The site on this target is a helical surface crowded with positive charge. Lysines and arginines dominate it, and the greasy footholds between them are few. A binder has to answer the charge without giving up the contact that nonpolar side chains supply, and a long, flexible lysine can serve as either a salt-bridge partner or a surface to lie against.

The target is a DUF4890 domain-containing protein from Flavihumibacter petaseus, and the sequence may be one domain of it. The binder is a 67-residue minibinder, rich in acid and mostly helical. Structures and outcomes alike are computed by a prediction model, and no experiment has tested them.

Target sequence: MLVLMNCLFAPSFLLAQDKQKATPEERAASLTDWMKSKLQLTAEQEPKVKEINLKYAQNNEALKTAPGSKREKMKTLKADEASRDSELKAILTPEQYKIYQDSKAELKQKIKEKRKG

Starting binder: EEEEEEEDEEELEREAQELFRIVEELAEEAEREGDEDLQFLLNMLRDYDNDDMTALYIRAVVYGGED

Predicted complex (target, then binder):
Amino acid sequence: MLVLMNCLFAPSFLLAQDKQKATPEERAASLTDWMKSKLQLTAEQEPKVKEINLKYAQNNEALKTAPGSKREKMKTLKADEASRDSELKAILTPEQYKIYQDSKAELKQKIKEKRKG
Amino acid sequence: EEEEEEEDEEELEREAQELFRIVEELAEEAEREGDEDLQFLLNMLRDYDNDDMTALYIRAVVYGGED
């Protein structure tokens, strides 16, 4: 009955995102939740990680309407990613940071390998 | 030099659009396989309002940490 519709909405939230854009606040919250589960963030770490993720999600959102060439925007995105990693490194333990970096490296490798064919 | 700027911009766009299509393909594959972590990470790359910014972000993330 109506219960089945609720189950469909809950599991499909992440699966249906290819047509829907999240707000910076939603992106930061989702990323922080993923990191909390993946890295086992402590109660002290979680709000610090969320603040960092929100800052960079807001920066990325502002870039959508900023003036500048695509090359300039891409350089800013690269610099922001490096800065976010550096700030996270100060909050995370070395073990947590390694897991975080390994997850990103795996993602990048999958994309690069698919590109090559 | 004029050739440098124009060539860089065209190559940037071409590479970024290629990566965008690859991310879309991988996201569909991850969905079919039920790989929740990969689905999440790929969907985070696709969170922009237009495809050009999405493509630029994907390129920045894929190559931004290697320098």

In the starting model, the binder's second helix runs along target residues Lys70, Arg71, Ile111, Lys114 and Arg115. Its third helix covers Leu31, Trp34 and Leu107, and its fourth lies near Met74, Leu77 and Lys78. Each trial below changes several binder residues at once in the best design so far.

### Trial 1: E25H + E29D + M53S

Two swaps on the second helix and one at the start of the fourth leave the predicted binding about the same, so the starting design stays the reference. Binder Glu25 lies against target Lys114; His25 does too, and adds a hydrogen bond. Glu29 forms a salt bridge with the same lysine, which the shorter Asp29 loses. Met53 covers target Lys64, while Ser53 hardly reaches it. The gain at 25 may offset the losses at the other two positions.

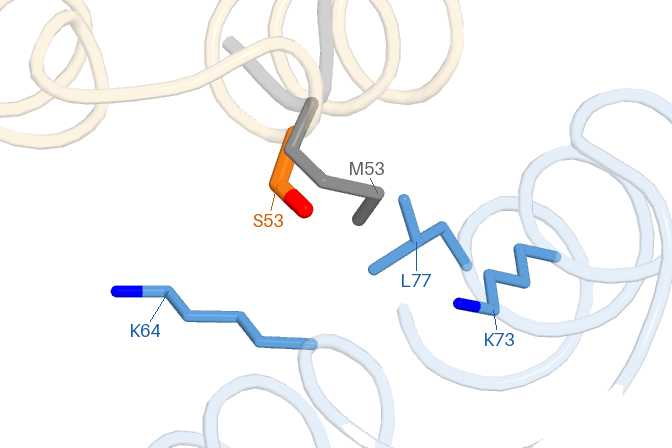
Close-up of M53S, with the old side chain gray, the new one orange, and the target's Lys64, Lys73 and Leu77 blue. These views use one predicted model apiece and draw its polar contacts as dashes; only those that persist from model to model count as bonds in the text.

### Trial 2: E18D + L26Y + F40Y + R46S

This set, spread over the second and third helices, is a poorer predicted binder and is not kept. Asp18 holds the salt bridge to target Arg115 but loses Glu18's packing there. Tyr26 still lies against Lys110 and Lys114, yet gives up Leu26's contact with Ile111. Tyr40 gains a hydrogen bond to the backbone of Ser30 but no longer covers Leu31 as Phe40 does. Position 46 has no firm contact either way. The lost nonpolar contact probably costs more than the new hydrogen bond returns.

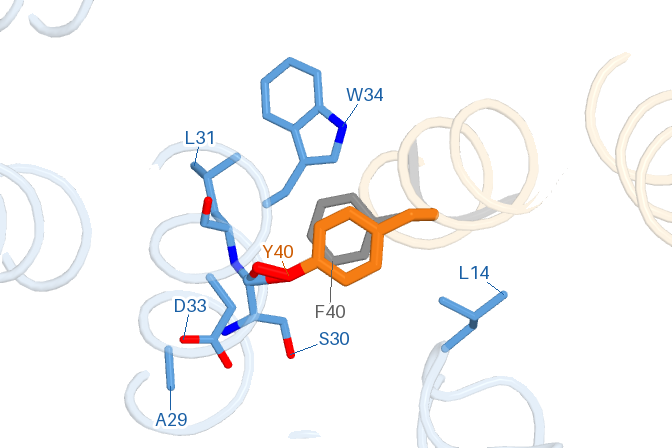
Close-up of F40Y, with the target's Leu14, Ala29, Ser30, Leu31, Asp33 and Trp34.

### Trial 3: E13Q + E25Q + D37K + L56M

Here the modelled interaction gets weaker, and the best design so far is unchanged. On the second helix, Gln13 loses Glu13's salt bridge with target Lys70, and Gln25 loses most of the contact with Lys114. At the start of the third helix, Asp37 hydrogen-bonds to Trp34 and pairs with Lys38; Lys37 does neither and sits close to Lys38. On the fourth helix, Met56 keeps Leu56's contact with Lys70 and adds Met74. A likely reason for the decline is that three acids are removed from a basic surface.

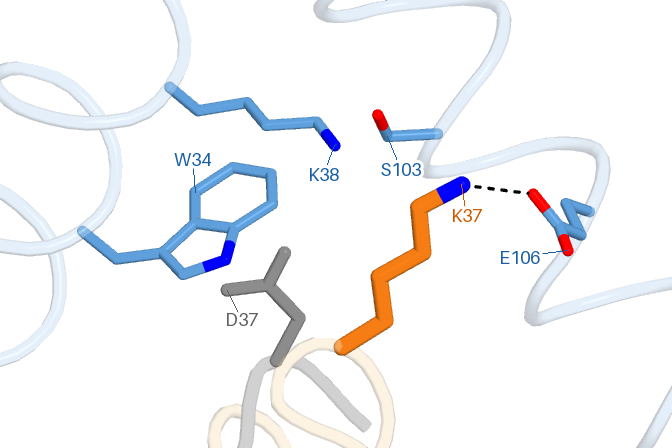
Close-up of D37K, with the target's Trp34, Lys38, Ser103 and Glu106.

### Trial 4: E9I + Y57E

Together these swaps are expected to hurt, and neither is carried forward. Glu9, on the second helix, hydrogen-bonds to the backbone of target Lys70 and lies along that residue; Ile9 keeps only a trace of the contact. Tyr57, on the fourth helix, covers Leu77 and hydrogen-bonds to Glu81. Glu57 still meets Leu77 but loses the hydrogen bond, plausibly because one acid is a poor partner for another.

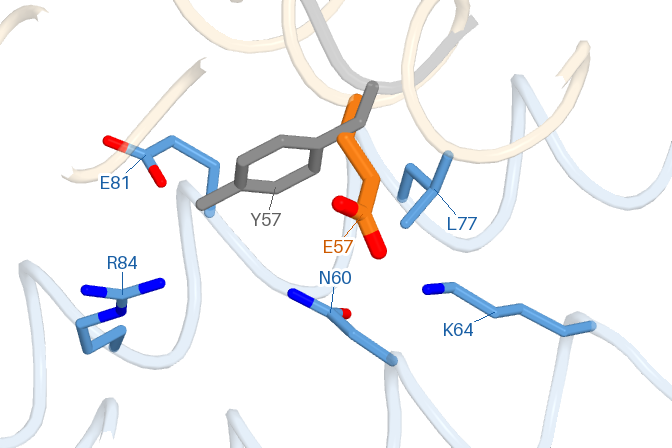
Close-up of Y57E, with the target's Asn60, Lys64, Leu77, Glu81 and Arg84.

### Trial 5: E9D + L12Q

This pair on the second helix is predicted to destabilize the complex, so the starting design remains the best so far. Glu9 loses its hold on target Lys70 when shortened to Asp. Leu12 spreads over Lys70, Arg71 and Met74, whereas Gln12 has no lasting contact at all. Polar glutamine is probably a weak substitute for leucine beside Met74, though the model cannot separate its effect from that of Asp9.

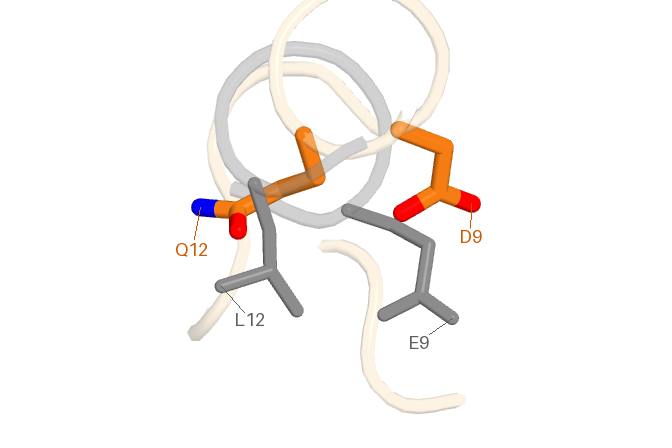
Close-up of E9D + L12Q, with the old binder laid onto the new pose and no target residue near enough to be drawn.

### Trial 6: E7M + E18R + M44F

This combination is a better predicted binder and becomes the best design so far. Residue 7, in a loop, goes from no firm contact to a backbone hydrogen bond with target Arg71. Arg18 replaces Glu18's salt bridge to Arg115 with a hydrogen bond to that residue's backbone, and keeps the packing despite the like charge. On the third helix, Met44 touches Arg27; Phe44 covers both Arg27 and Leu31 and adds a backbone hydrogen bond to Arg27. Phenylalanine's broad nonpolar face may suit Leu31, but the three swaps share the credit.

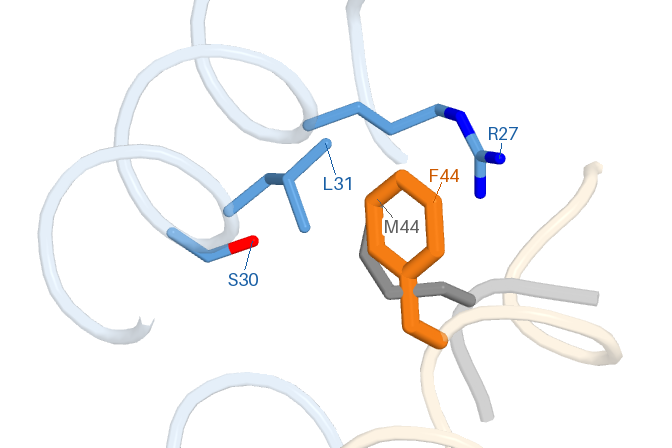
Close-up of M44F, with the target's Arg27, Ser30 and Leu31.

### Trial 7: E5K + L42V + A60L

The modelled interaction becomes far weaker, and all three swaps are dropped. Residue 5, on the first helix, loses its backbone hydrogen bond to target Arg71 when Glu becomes Lys. On the third helix, Val42 scarcely meets Leu107, which Leu42 covers. Leu60, on the fourth helix, keeps Leu77 and Lys78 and adds Met74. That extra contact does not rescue the set; salt bridges from Glu4 to Lys78 and from Glu25 to Lys114 also vanish. Adding a positive charge near a basic surface may contribute.

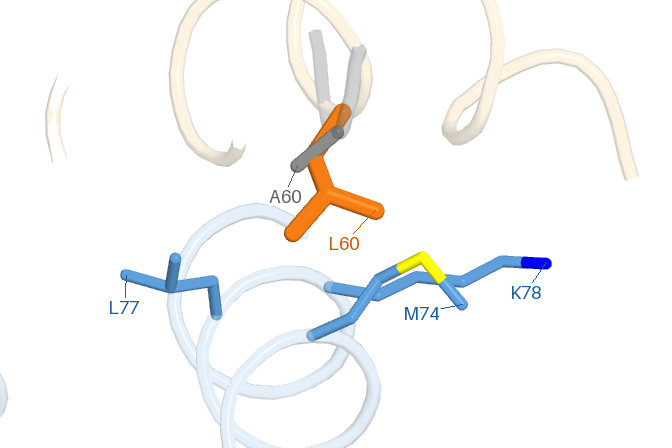
Close-up of A60L, with the target's Met74, Leu77 and Lys78.

### Trial 8: E9D + F44M + L45I

Tested on the improved design, these swaps are expected to hurt and are not retained. Asp9 again loses Glu9's grip on target Lys70. Met44 still covers Arg27 and Leu31, but the backbone hydrogen bond to Arg27 is gone. Ile45 keeps Leu45's contact with Leu107. The shorter acid at 9 is one plausible cause, and the contacts do not show how much each swap matters.

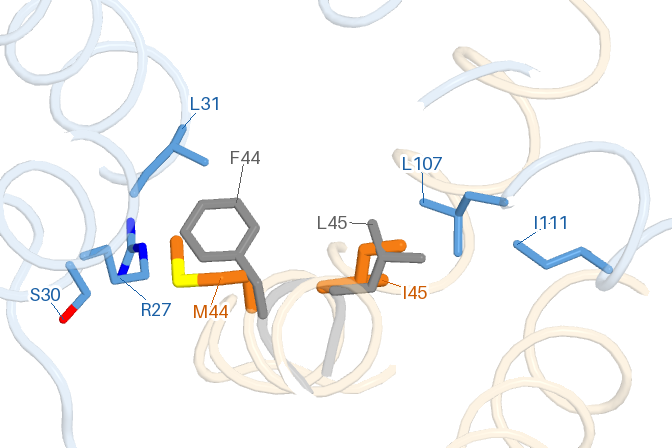
Close-up of F44M + L45I, with the target's Arg27, Ser30, Leu31, Leu107 and Ile111.

### Trial 9: D37R + F40I + Y48M

Three swaps along the third helix make a far poorer predicted binder, and the design from trial 6 stands. Arg37 still lies against target Trp34 and Lys38, with a backbone hydrogen bond to Trp34, but Asp37's salt bridge to Lys38 is lost. Ile40 meets Trp34 alone, without Phe40's contacts to Ser30 and Leu31. Met48 only grazes Arg27, Asn60 and Lys64, all of which Tyr48 covers. Losing both aromatic side chains probably thins the interface.

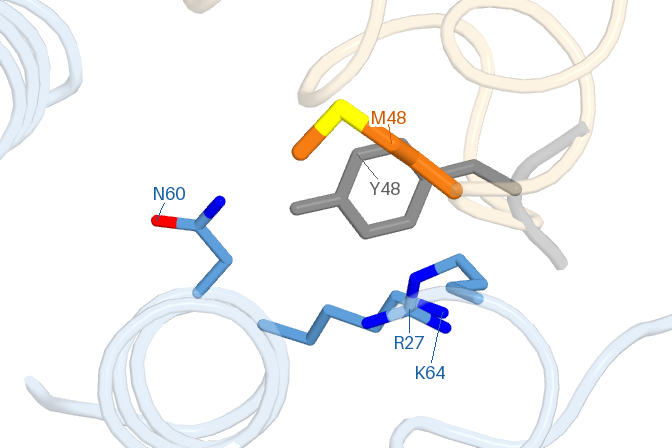
Close-up of Y48M, with the target's Arg27, Asn60 and Lys64.

### Trial 10: E13D + G65E

This pair is a poorer predicted binder, so it is set aside. The local contacts do not explain why: Asp13 keeps the salt bridge to target Lys70, and Glu65, in the loop near the binder's end, gains one with Lys108. Losses appear elsewhere, including Glu4's salt bridge to Lys78, Leu19's contact with Arg115 and Tyr48's with Lys64. The new charge pair may simply not repay them.

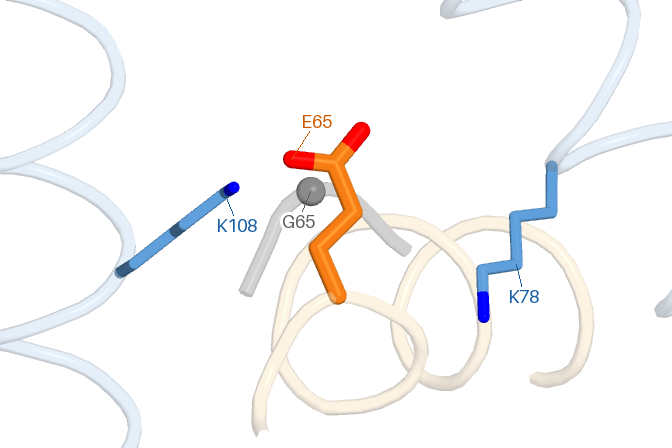
Close-up of G65E, with the target's Lys78 and Lys108.

### Trial 11: E13D + E15T + F40L + Y57N

These four swaps are predicted to destabilize the complex severely, and none is kept. Asp13 still pairs with target Lys70, but Thr15 loses Glu15's salt bridge to Arg115. Leu40 retains Trp34 while losing Ser30 and Leu31, and Asn57 has little of Tyr57's contact with Leu77. The whole binder also shifts on the target, so the damage cannot be assigned to one position. Loss of both charge pairing and aromatic surface is a reasonable suspicion.

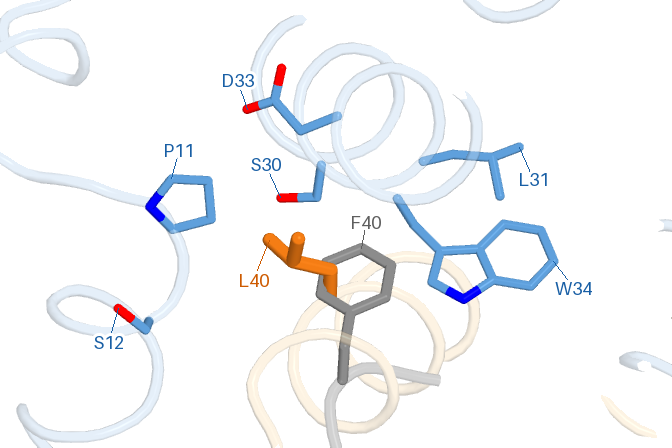
Close-up of F40L, with the target's Pro11, Ser12, Ser30, Leu31, Asp33 and Trp34.

### Trial 12: D51G + G64S

Two loop swaps are expected to help, and both join the best design so far. Residue 51 has no firm target contact before or after. Gly64 only brushes target Lys78, whereas Ser64 lies against Glu81 and hydrogen-bonds to Lys108 through both backbone and side chain. Serine's small polar group offers a likely reason for the gain, although a contribution from Gly51 cannot be excluded.

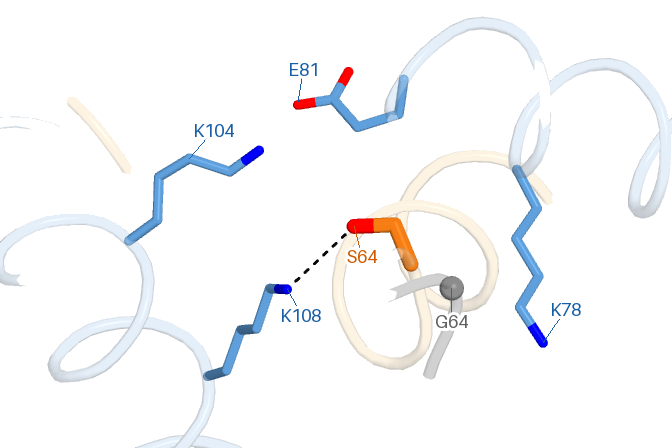
Close-up of G64S, with the target's Lys78, Glu81, Lys104 and Lys108.

### Trial 13: Y48E + D49L + L56Y + V61F

The modelled interaction gets stronger again, and all four swaps are carried forward. At the end of the third helix, Glu48 gives up Tyr48's contacts with target Lys64 but forms a salt bridge with Arg27 and a hydrogen bond with Asn60. Next to it, Leu49 trades Asp49's salt bridge to Lys64 for packing on Asn60 and Lys64, plus a backbone hydrogen bond to Lys64. On the fourth helix, Tyr56 keeps Lys70 and reaches Met74, and Phe61 covers Lys104, Leu107 and Lys108, where Val61 made only slight contact. Glu9 loses its hold on Lys70. Better-matched charge and wider nonpolar cover may together outweigh that loss.

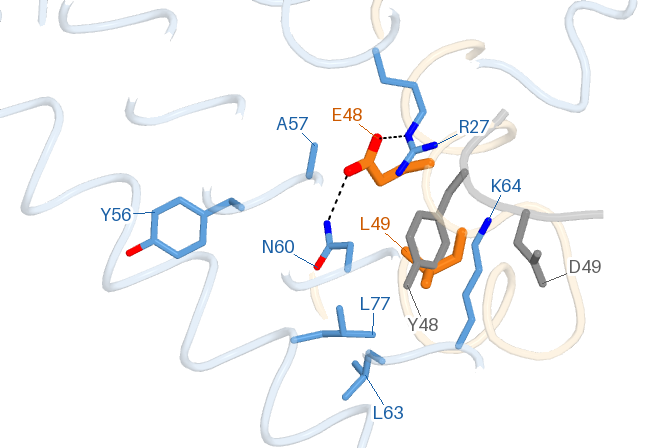
Close-up of Y48E + D49L, with the target's Arg27, Tyr56, Ala57, Asn60, Leu63, Lys64 and Leu77.

### Trial 14: L12E + L26Q + D37W + F61E

This set is a far poorer predicted binder and is rejected. Glu12 gains a salt bridge with target Arg71 but loses Leu12's contact with Met74, and Gln26 loses Ile111. Trp37 rests on Trp34 and Ser103 and hydrogen-bonds to Ser103's backbone, at the price of Asp37's salt bridge to Lys38. Glu61 pairs with Lys78 but sits near Glu81 and abandons Leu107. The binder shifts as well. New polar contacts probably cannot replace so much nonpolar surface.

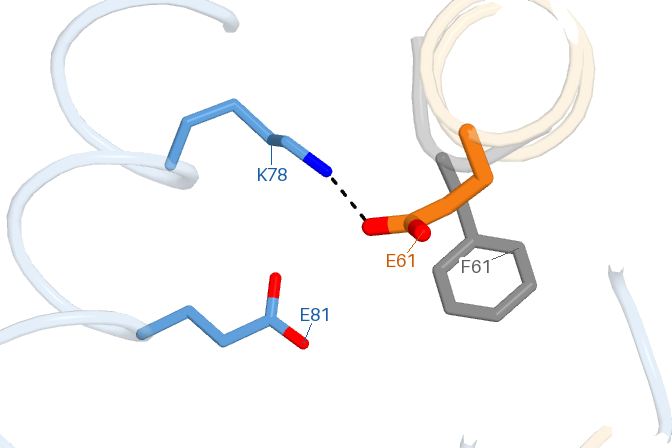
Close-up of F61E, with the old binder laid onto the new pose and the target's Lys78 and Glu81.

### Trial 15: E48N + A60F

Both swaps are discarded, because the pair is expected to hurt badly. Asn48 keeps the backbone hydrogen bond to target Arg27 but loses Glu48's salt bridge there and its side-chain contacts with Asn60. Phe60 still meets Lys78 but no longer Leu77, which Ala60 touches. Neutral asparagine cannot pair with arginine's charge, one likely part of the loss; the bulk at position 60 may be another.

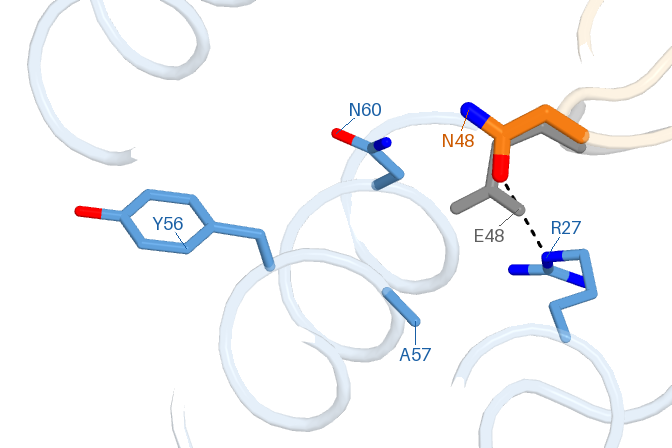
Close-up of E48N, with the target's Arg27, Tyr56, Ala57 and Asn60.

### Trial 16: E15W + I22W + E48F

Three large aromatic residues make the modelled interaction far weaker, so the design from trial 13 holds its place. Trp15 finds no firm contact where Glu15 pairs with target Arg115. Trp22 keeps Lys114 and Arg115 but loses Ile22's contact with Ile111. Phe48 still covers Arg27 and Asn60, without Glu48's salt bridge or hydrogen bonds. Size alone is probably no substitute for charge at 15 and 48.

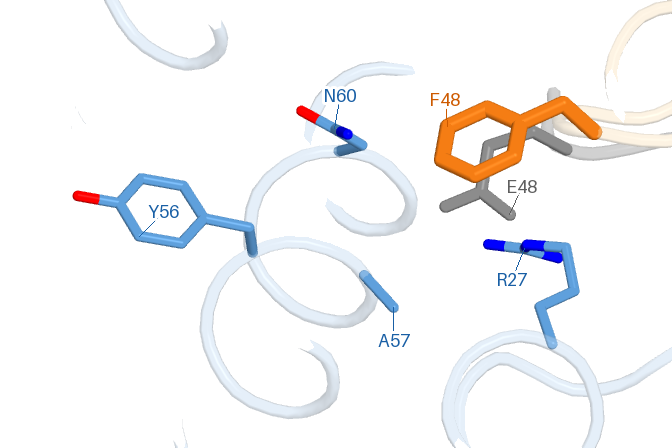
Close-up of E48F, with the target's Arg27, Tyr56, Ala57 and Asn60.

### Trial 17: E4D + L45K

This pair is a poorer predicted binder and is not adopted. Asp4, on the first helix, keeps the backbone hydrogen bond to target Arg71 but loses Glu4's salt bridge to Lys78, probably because its side chain is shorter. Lys45, on the third helix, still lies against Leu107, although Leu41 loses its own contact with that residue.

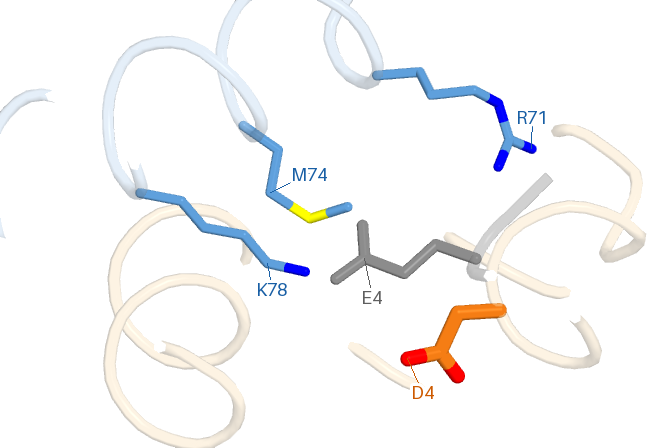
Close-up of E4D, with the target's Arg71, Met74 and Lys78.

### The best design and what the target wants

The overall best is the design from trial 13, which combines the swaps of trials 6, 12 and 13. It is predicted to bind far better than the start.

Final binder: EEEEEEMDEEELEREAQRLFRIVEELAEEAEREGDEDLQFLLNFLRDELNGDMTAYYIRAFVYSGED

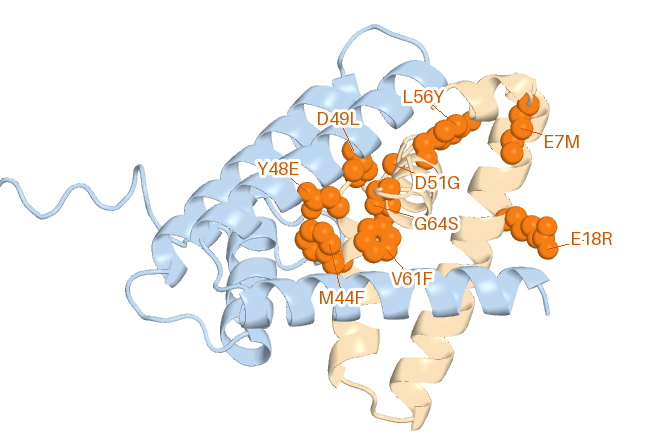
The whole final complex, with the target pale blue, the binder pale orange, and the side chains that differ from the start shown as orange spheres.

Every trial joins several swaps, so these lessons are what the predictions favor, not proof about single residues.

The basic rim calls for acids of the right length. Glu4, Glu13, Glu15 and Asp37 pair with target Lys78, Lys70, Arg115 and Lys38, and every set that alters one of them fares worse. Glu48 suits Arg27 and Asn60, while sets with Asn or Phe there do much worse. Acid is not needed everywhere: Arg18 belongs to a winning set, and Glu9's contact disappears in the best design.

Between the charges, the target wants nonpolar cover. Leu12 on Met74, Leu26 on Ile111 and Leu42 on Leu107 are best left alone on this evidence. Phe40 serves Leu31 and Trp34, and sets with Tyr, Ile or Leu in its place all lose ground. Phe44 and Phe61 add aromatic surface over Leu31 and Leu107, and Tyr56 reaches Met74. Ala60 seems best kept small, since sets with Leu or Phe there fall far behind.

The predictions advise against placing positive charge at 37, polar side chains at 12 or 26, or an acid at 61. They also caution against judging a swap by its new contact alone: several sets gain a hydrogen bond or salt bridge and still lose overall.